The target is an HTH gntR-type domain-containing protein from bacteria.

Target sequence: MAREWNDGQPIYRQLRDRVVHMILDGVLKEEDPLPSVRTVAADYRINPLTVLKAYQELVDEELVEKRRGLGMFVKRGAREHLLNGDFPTPQQRDVPKRKRINHDHD

Starting minibinder sequence: SAKAARLRELIELAEMFIAEIEKGEGYESPSQVSEEAKIVGFFLDAAEEDQRETFSKLEKIKDLNEARATFKGFVQRILASLQEQLAAE

The two are predicted to dock like this:
């Protein structure tokens, strides 16, 4: 629920957190397409670049992948990745751990 | 077709980004323009050579208006490419 944007985090970070909750709750399942950038920007009344920044954050965290010519999709294993605790919480600092995939060597 | 629908969506986004760049609101520095060009190029499937050339150019630009013009030109080239792909569908 995005009633208002909090002053504690950039808007793109708050949007990223909302998508994470959708993945955790099963609203967005593995292999599902993410909502189009245009639609999300209109629904939240925000600059489409802000939506892109949020989506790029999800790509950097290995939760979402871009498929050339097809759009953005939830990666296989994204929910399990989040449940294993490699997921940055909304209250964590603004320094994301984008290069943590090599940590899961198994 | 699903490919044509995706191309139309990307074309609309490119047009929206061009309009935003022309407005100039929210662009505060050449380094911000460079960062945003990288995100947009990735998302809109820009040609790798064009991305490399554009980002190298943006790295050297100190004038905000010149940076915005370079970014706009980049998105305009992406738009033209997407329109060609759609016409071939």
């Amino acid at each position: 629920m995005a009633r208002e944007w909090n002053d504690g985090q950039p808007i793109y970070r708050q949007l990223r957190d909302r998508v994470v909750h959708m993945i955790l709750d099963g609203v967005l399942k593995e292999e599902d397409p993410l909502p189009s950038v245009r639609t999300v920007a209109a629904d939240y009344r925000i600059n489409p670049l802000t939506v892109l920044k949020a989506y790029q954050e999800l790509v950097d965290e290995e939760l979402v992948e871009k498929r050339r010519g097809l759009g953005m999709f939830v990666k296989r294993g994204a929910r399990e990745h989040l449940l294993n605790g490699d997921f940055p919480t909304p209250q964590q600092r603004d320094v994301p751990k984008r290069k943590r995939i090599n940590h899961d060597h198994d | 077709s699903a490919k044509a629908a995706r191309l139309r969506e990307l074309i609309e986004l490119a047009e929206m980004f061009i309009a935003e760049i022309e407005k100039g609101e929210g662009y505060e520095s050449p380094s911000q323009v460079s960062e945003e060009a990288k995100i947009v190029g990735f998302f809109l499937d820009a040609a790798e050579e064009d991305q490399r050339e554009t980002f190298s150019k943006l790295e050297k630009i100190k004038d905000l208006n010149e940076a915005r013009a370079t970014f706009k030109g980049f998105v305009q080239r992406i738009l033209a490419s997407l329109q060609e792909q759609l016409a071939a569908e």

Every structure and every effect on binding described here is a computed prediction, not a measurement.

## Design 1

Does changing the binder's glutamate 12 to leucine, which removes a salt bridge with target Arg38, raise, lower or preserve binding?

It is predicted to preserve it, and the starting sequence remains the working design. Leu12 rests against Arg38 while binder Glu9 takes over the salt bridge, which probably offsets the loss.

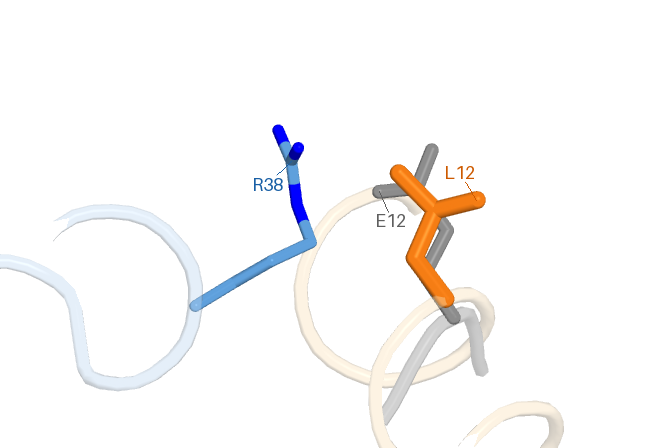
Glutamate 12 (gray) to leucine (orange), beside target Arg38 (blue). Throughout, dashed lines are the polar contacts of just the one model drawn; a bond that most other predictions lack is treated as absent in the text.

## Design 2

Binder Glu9 grazes target Ser36 and Val37, Met16 rests on target Pro48, and Val40 skims target Leu49 and Leu52. How would affinity compare after changing glutamate 9 to arginine, methionine 16 to isoleucine and valine 40 to asparagine?

Predicted affinity is far lower, and the changes are dropped. No reliable bound arrangement emerges. Arg9 might repel target Arg38, but the three effects cannot be separated.

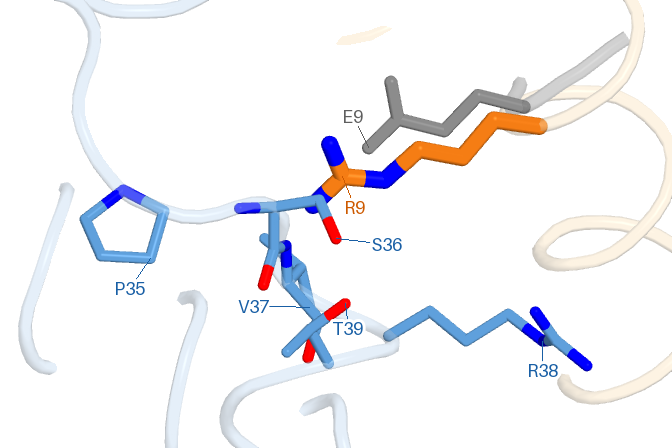
Glutamate 9 to arginine, overlaid on the earlier pose near target Ser36, Val37 and Arg38.

## Design 3

Binder Phe17 lies against target Pro48, Leu49 and Leu52, and Glu20 brushes target Asn47. Binder Phe42 meets target Gln56 and Lys66, with a backbone hydrogen bond to the latter. Is changing phenylalanine 17 to arginine, glutamate 20 to glutamine and phenylalanine 42 to leucine a good or bad idea?

A bad one: predicted binding drops sharply, and the working design stays. The binder cannot be placed with confidence. Losing two rings and putting a charge beside a nonpolar patch may both contribute.

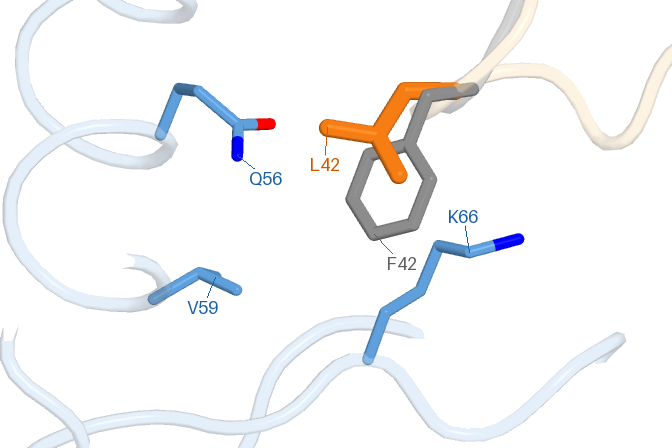
Phenylalanine 42 to leucine, overlaid on the earlier pose near target Gln56, Val59 and Lys66.

## Design 4

Does changing phenylalanine 17 to isoleucine, where the binder's ring covers target Pro48, Leu49 and Leu52, strengthen or weaken the complex?

It greatly strengthens the modelled complex, and this becomes the working design. Ile17, in the first helix, touches only Leu49. Binder Glu20 now settles against target Asn47 and Pro48, and binder Ile39 reaches target Gln56, though some contacts elsewhere are lost. A smaller nonpolar side chain may let the binder's helices seat better.

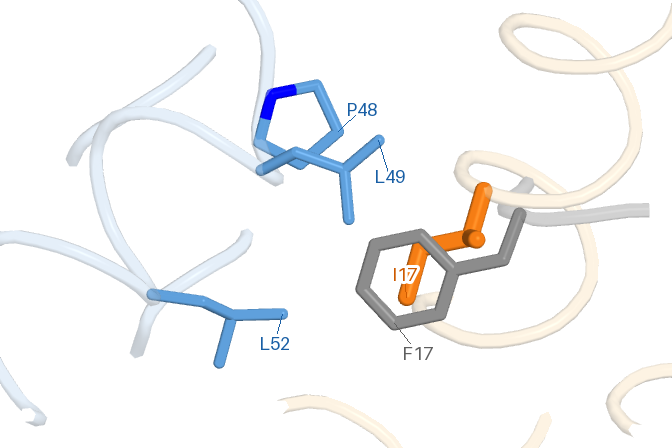
Phenylalanine 17 to isoleucine, with target Pro48, Leu49 and Leu52.

## Design 5

Binder Met16 now spans target Arg38 and Pro48. Is methionine 16 to valine an upgrade?

No, it is a large predicted downgrade and is not kept. Val16 reaches Pro48 but not Arg38, and binder Glu20 loses touch with Pro48. Valine is probably too short for the gap, and its branching near the backbone may suit this helical position poorly.

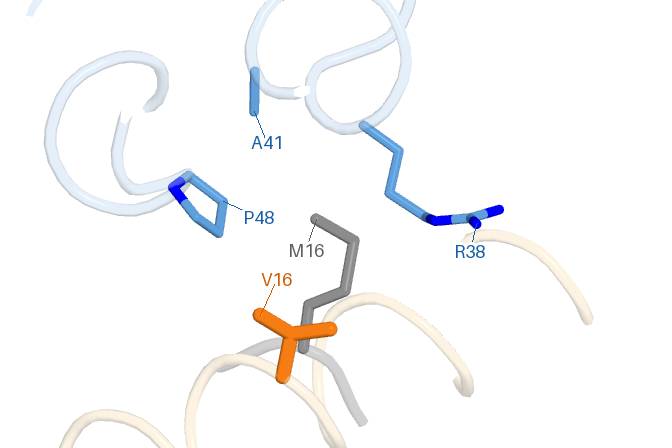
Methionine 16 to valine, with target Arg38, Ala41 and Pro48.

## Design 6

Binder Met16 meets target Arg38 and Pro48, while loop residue Tyr27 grazes target Leu49. Phe43, in the binder's second helix, nestles among target Leu52, Tyr55, Gln56 and Met72. Is it worth changing methionine 16 to serine, tyrosine 27 to phenylalanine and phenylalanine 43 to isoleucine?

Probably not; binding is predicted to fall, so the working design stands. Phe27 leans on Leu49, but Ser16 hardly reaches Pro48 and Ile43 keeps only Leu52. The two smaller side chains likely give up more packing than is gained elsewhere.

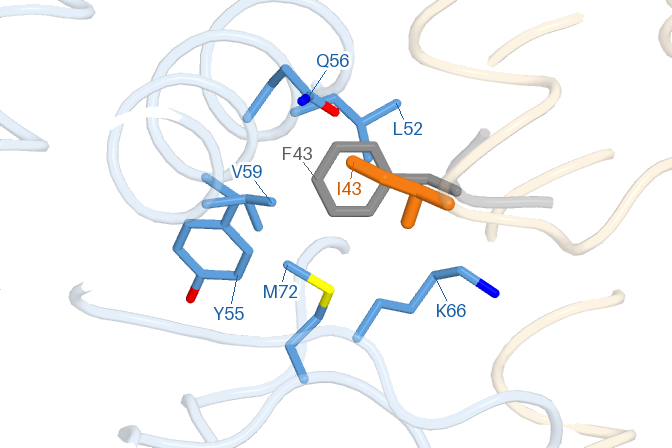
Phenylalanine 43 to isoleucine, with target Leu52, Tyr55, Gln56 and Met72.

## Design 7

Binder Glu9 hydrogen-bonds to target Ser36, Glu20 rests on target Asn47 and Pro48, and Asp45 forms a salt bridge with target Lys66. Does changing glutamate 9 to glycine, glutamate 20 to serine and aspartate 45 to tyrosine raise, lower or preserve binding?

It lowers predicted binding steeply, and none is kept. Gly9 makes no lasting contact, while Ser20 hydrogen-bonds to Asn47. Tyr45 lies against target Lys66 and Arg68 and hydrogen-bonds to the backbone of target Gly69. The lost salt bridge and a helix loosened by glycine may outweigh these contacts.

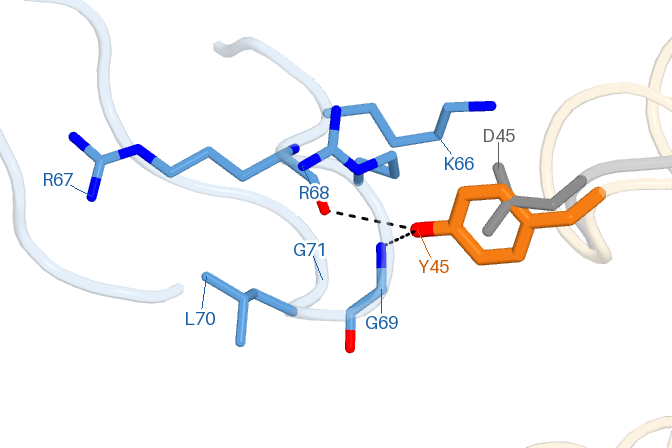
Aspartate 45 to tyrosine, with target Lys66, Arg68 and Gly69.

## Design 8

Imagine changing only glutamate 36 to glutamine, where the binder's second helix just brushes target Leu49. How would affinity compare?

Computed affinity is roughly unchanged, and the working design stays. Gln36 touches Leu49 just as lightly, although binder Phe71 now meets that leucine. The charge at position 36 seems to matter little.

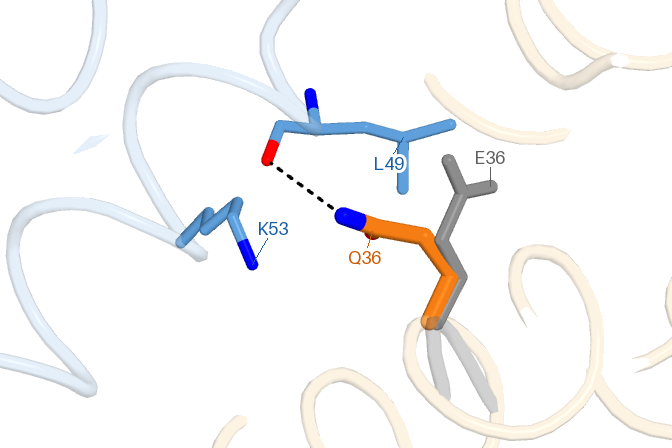
Glutamate 36 to glutamine, with target Leu49 and Lys53.

## Design 9

Binder Leu13 sits against target Val37, Val40 skims target Leu49 and Leu52, and Phe43 contacts target Leu52, Tyr55, Gln56 and Met72. Leucine 13 to methionine, valine 40 to leucine and phenylalanine 43 to leucine: good idea or bad?

Bad; expected binding falls a long way, and the set is discarded. There is no dependable model of the complex to explain it. All three residues stay nonpolar, which suggests that shape matters as well as oiliness.

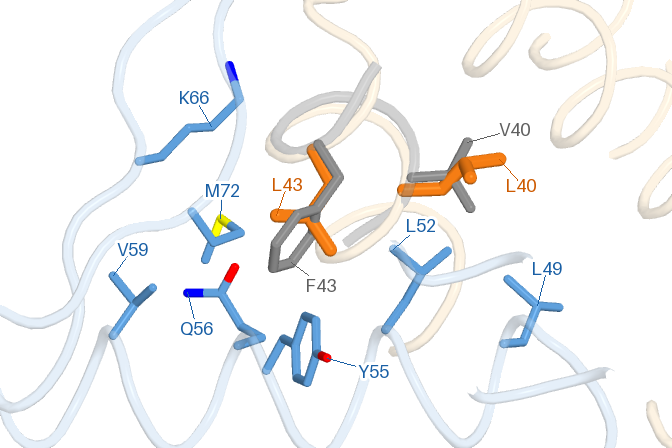
Phenylalanine 43 to leucine and valine 40 to leucine, with target Leu49, Leu52 and Met72.

## Design 10

Does changing methionine 16 to tyrosine, where the binder lies across target Arg38 and Pro48, strengthen or weaken the complex?

It is predicted to weaken it, so methionine stays. Tyr16 keeps Pro48 and hydrogen-bonds to target Asn47, but leaves Arg38. Nearby, binder Leu13 trades target Val37 for Leu52, and binder Glu20 comes off Asn47. The rigid ring probably disturbs a fit that flexible methionine allows.

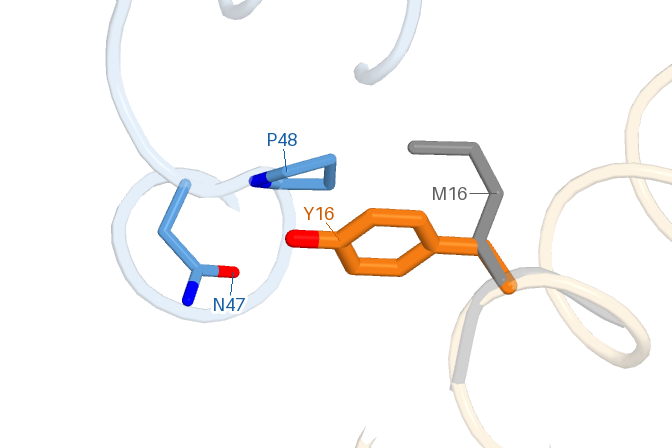
Methionine 16 to tyrosine near target Asn47 and Pro48, with the old binder overlaid on the new pose.

## Design 11

Binder Glu20 lies against target Asn47 and Pro48. Is glutamate 20 to alanine an upgrade?

No, the prediction is more of a sidegrade, and it is not adopted. Ala20 touches only Pro48, which binder Met16 no longer contacts, while binder Phe71 gains target Leu49. The long acidic side chain appears dispensable.

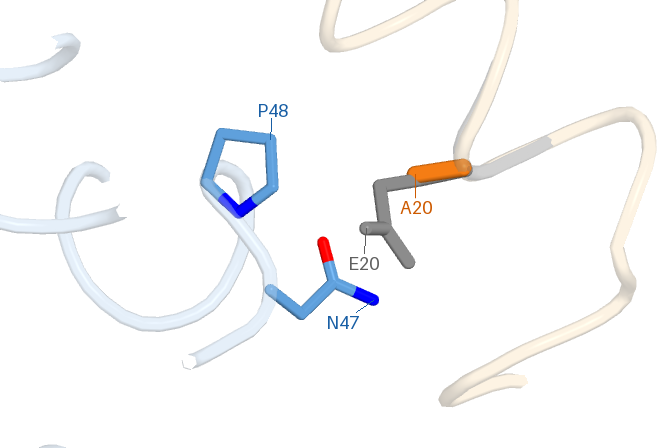
Glutamate 20 to alanine near target Asn47 and Pro48, with the old binder overlaid on the new pose.

## Design 12

Binder Glu9 hydrogen-bonds to target Ser36. Binder Phe42 touches target Val59 and Lys66, and its neighbor Phe43 meets target Leu52, Tyr55, Gln56 and Met72. Are glutamate 9 to glutamine, phenylalanine 42 to tyrosine and phenylalanine 43 to serine worth making together?

Probably not; a large fall in binding is predicted, and the working design is retained. The binder's placement becomes uncertain. Small, polar serine could leave the site around Leu52 and Met72 unfilled, but no one change can be blamed.

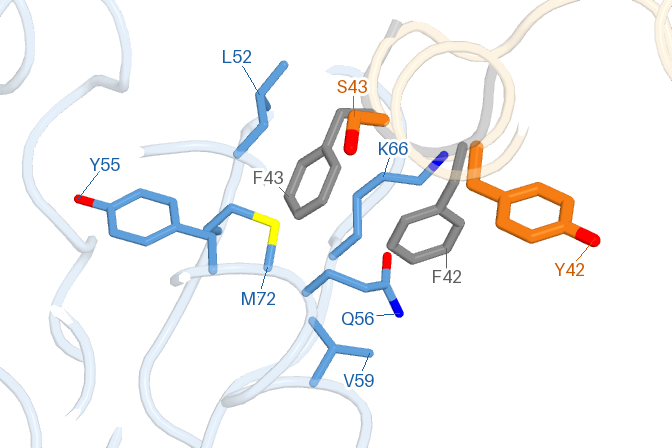
Phenylalanine 43 to serine and phenylalanine 42 to tyrosine, overlaid on the earlier pose near target Leu52, Val59, Lys66 and Met72.

## Design 13

Binder Glu12 forms a salt bridge with target Arg38, Glu36 grazes target Leu49, and Phe43 sits among target Leu52, Tyr55, Gln56 and Met72. Does changing glutamate 12 to leucine, glutamate 36 to glutamine and phenylalanine 43 to tyrosine raise, lower or preserve binding?

It raises predicted binding, and all three join Ile17 in the working design. Leu12 rests on Arg38, and binder Gln36 and Phe71 on Leu49. Tyr43 contacts target Val37, Leu52 and Met72, while binder Phe42 picks up Gln56. The first two changes are neutral singly, which hints at tyrosine's reach toward Val37, but tyrosine is not tested alone and the gain may need the combination.

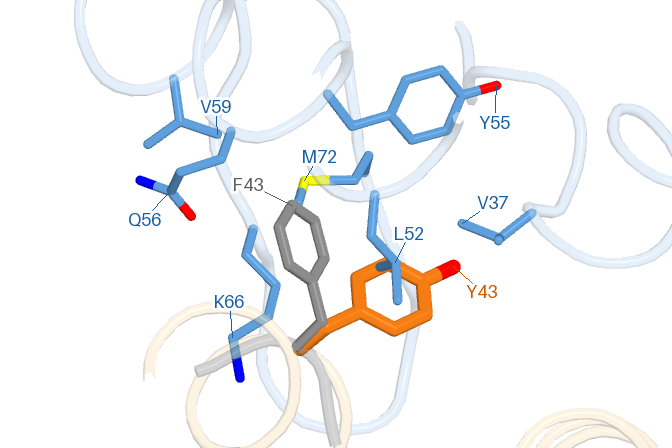
Phenylalanine 43 to tyrosine, with target Val37, Leu52 and Met72.

## Design 14

Asp45, in a binder loop, now forms salt bridges with target Lys66 and Arg68 and hydrogen-bonds to the backbone of target Gly69. How would a version differing only by aspartate 45 to proline compare?

Its predicted affinity is lower, so aspartate stays. Pro45 holds no stable contact with the target, and added packing by binder Leu13 and Ile17 does not compensate. The likely cost is the lost charge pairing and hydrogen bond, though proline may also constrain the loop.

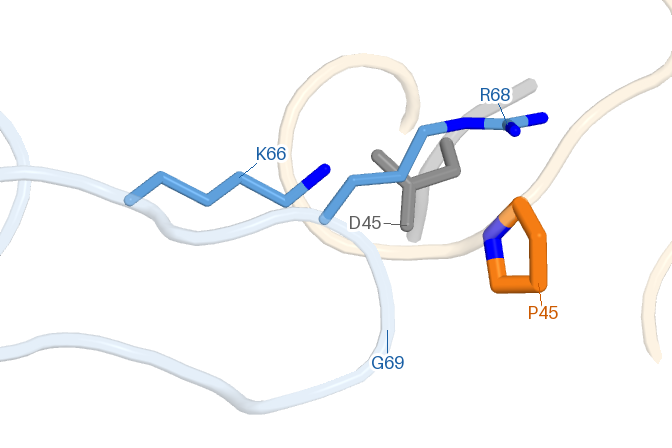
Aspartate 45 to proline, with target Lys66, Arg68 and Gly69.

## Design 15

Binder Leu13 touches target Val37, Glu20 meets target Asn47 and Pro48, and Tyr43 contacts target Val37, Leu52 and Met72. Is changing leucine 13 to tyrosine, glutamate 20 to alanine and tyrosine 43 to phenylalanine a good or bad idea?

A bad one: computed binding drops heavily, and nothing carries forward. Tyr13 reaches target Val37, Arg38, Pro48 and Leu52 and hydrogen-bonds to the Pro48 backbone. Ala20 keeps only Pro48, and Phe43 resumes its earlier contacts. Binder Glu35 loses its salt bridge with target Lys53, and binder Phe42 leaves target Gln56. Since Ala20 and Phe43 are tolerated in earlier designs, bulky Tyr13 is the likeliest cause, perhaps wedging the second helix away despite its own added contacts.

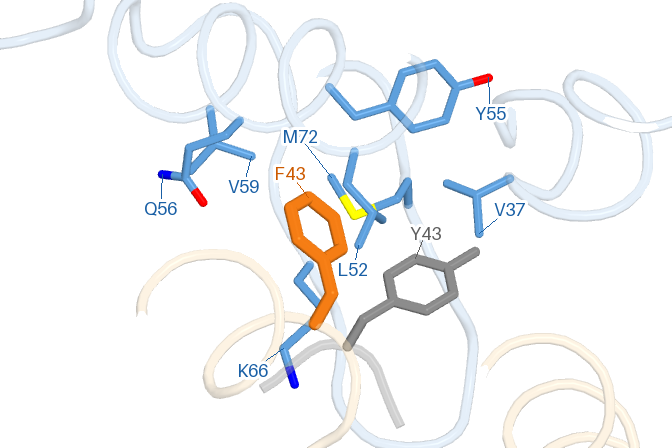
Tyrosine 43 to phenylalanine, with target Val37, Leu52, Tyr55, Gln56 and Met72.

## Design 16

Glu25 sits in a binder loop without any persistent target contact. Does glutamate 25 to arginine strengthen or weaken the complex?

It does neither in the prediction, and the working design is unchanged. Arg25 only brushes target Asn47, so the position is probably too peripheral for a reversed charge to matter.

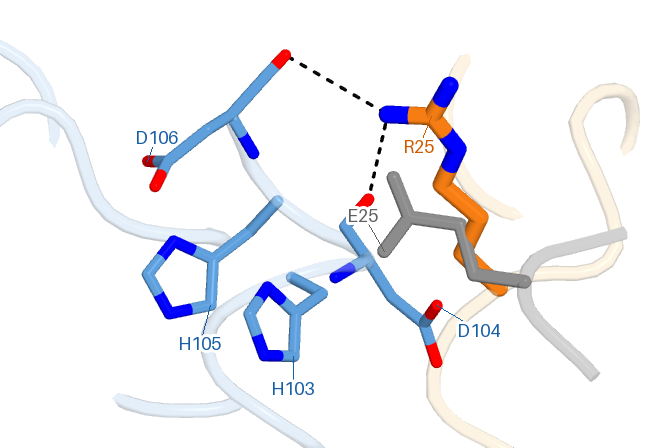
Glutamate 25 to arginine, with target His103 through Asp106 and the old binder overlaid on the new pose.

## The overall picture

Which design comes out best?

Design 13 does, with far better predicted binding than the start. It carries Leu12, Ile17, Gln36 and Tyr43.

Final sequence: SAKAARLRELILLAEMIIAEIEKGEGYESPSQVSEQAKIVGFYLDAAEEDQRETFSKLEKIKDLNEARATFKGFVQRILASLQEQLAAE

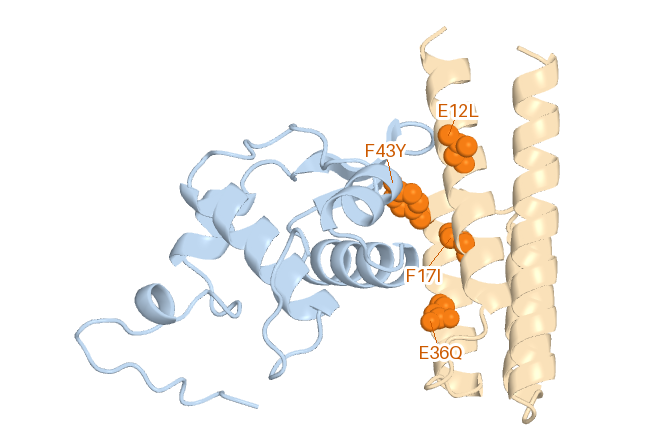
The whole final complex, with the target pale blue, the binder pale orange and side chains that differ from the start as orange spheres.

What does this target want from a binder?

On the binder's first helix, the predictions favor nonpolar side chains of closely matched size: leucine at 13 against target Val37, flexible methionine at 16 across target Arg38 and Pro48, and isoleucine rather than phenylalanine at 17 against target Leu49. An acid at 9 or 12 can pair with Arg38.

On the second helix, they favor phenylalanine at 42, beside target Val59 and Lys66, and tyrosine at 43, against target Val37, Leu52 and Met72, though this evidence comes from combined changes. In the following loop, they favor aspartate at 45, facing target Lys66 and Arg68.

Binder positions 12, 20, 25 and 36 tolerate the single changes tried. The predictions argue against valine or tyrosine at 16 and proline at 45, and, less directly, against a bulky ring at 13 or the loss of the ring at 43.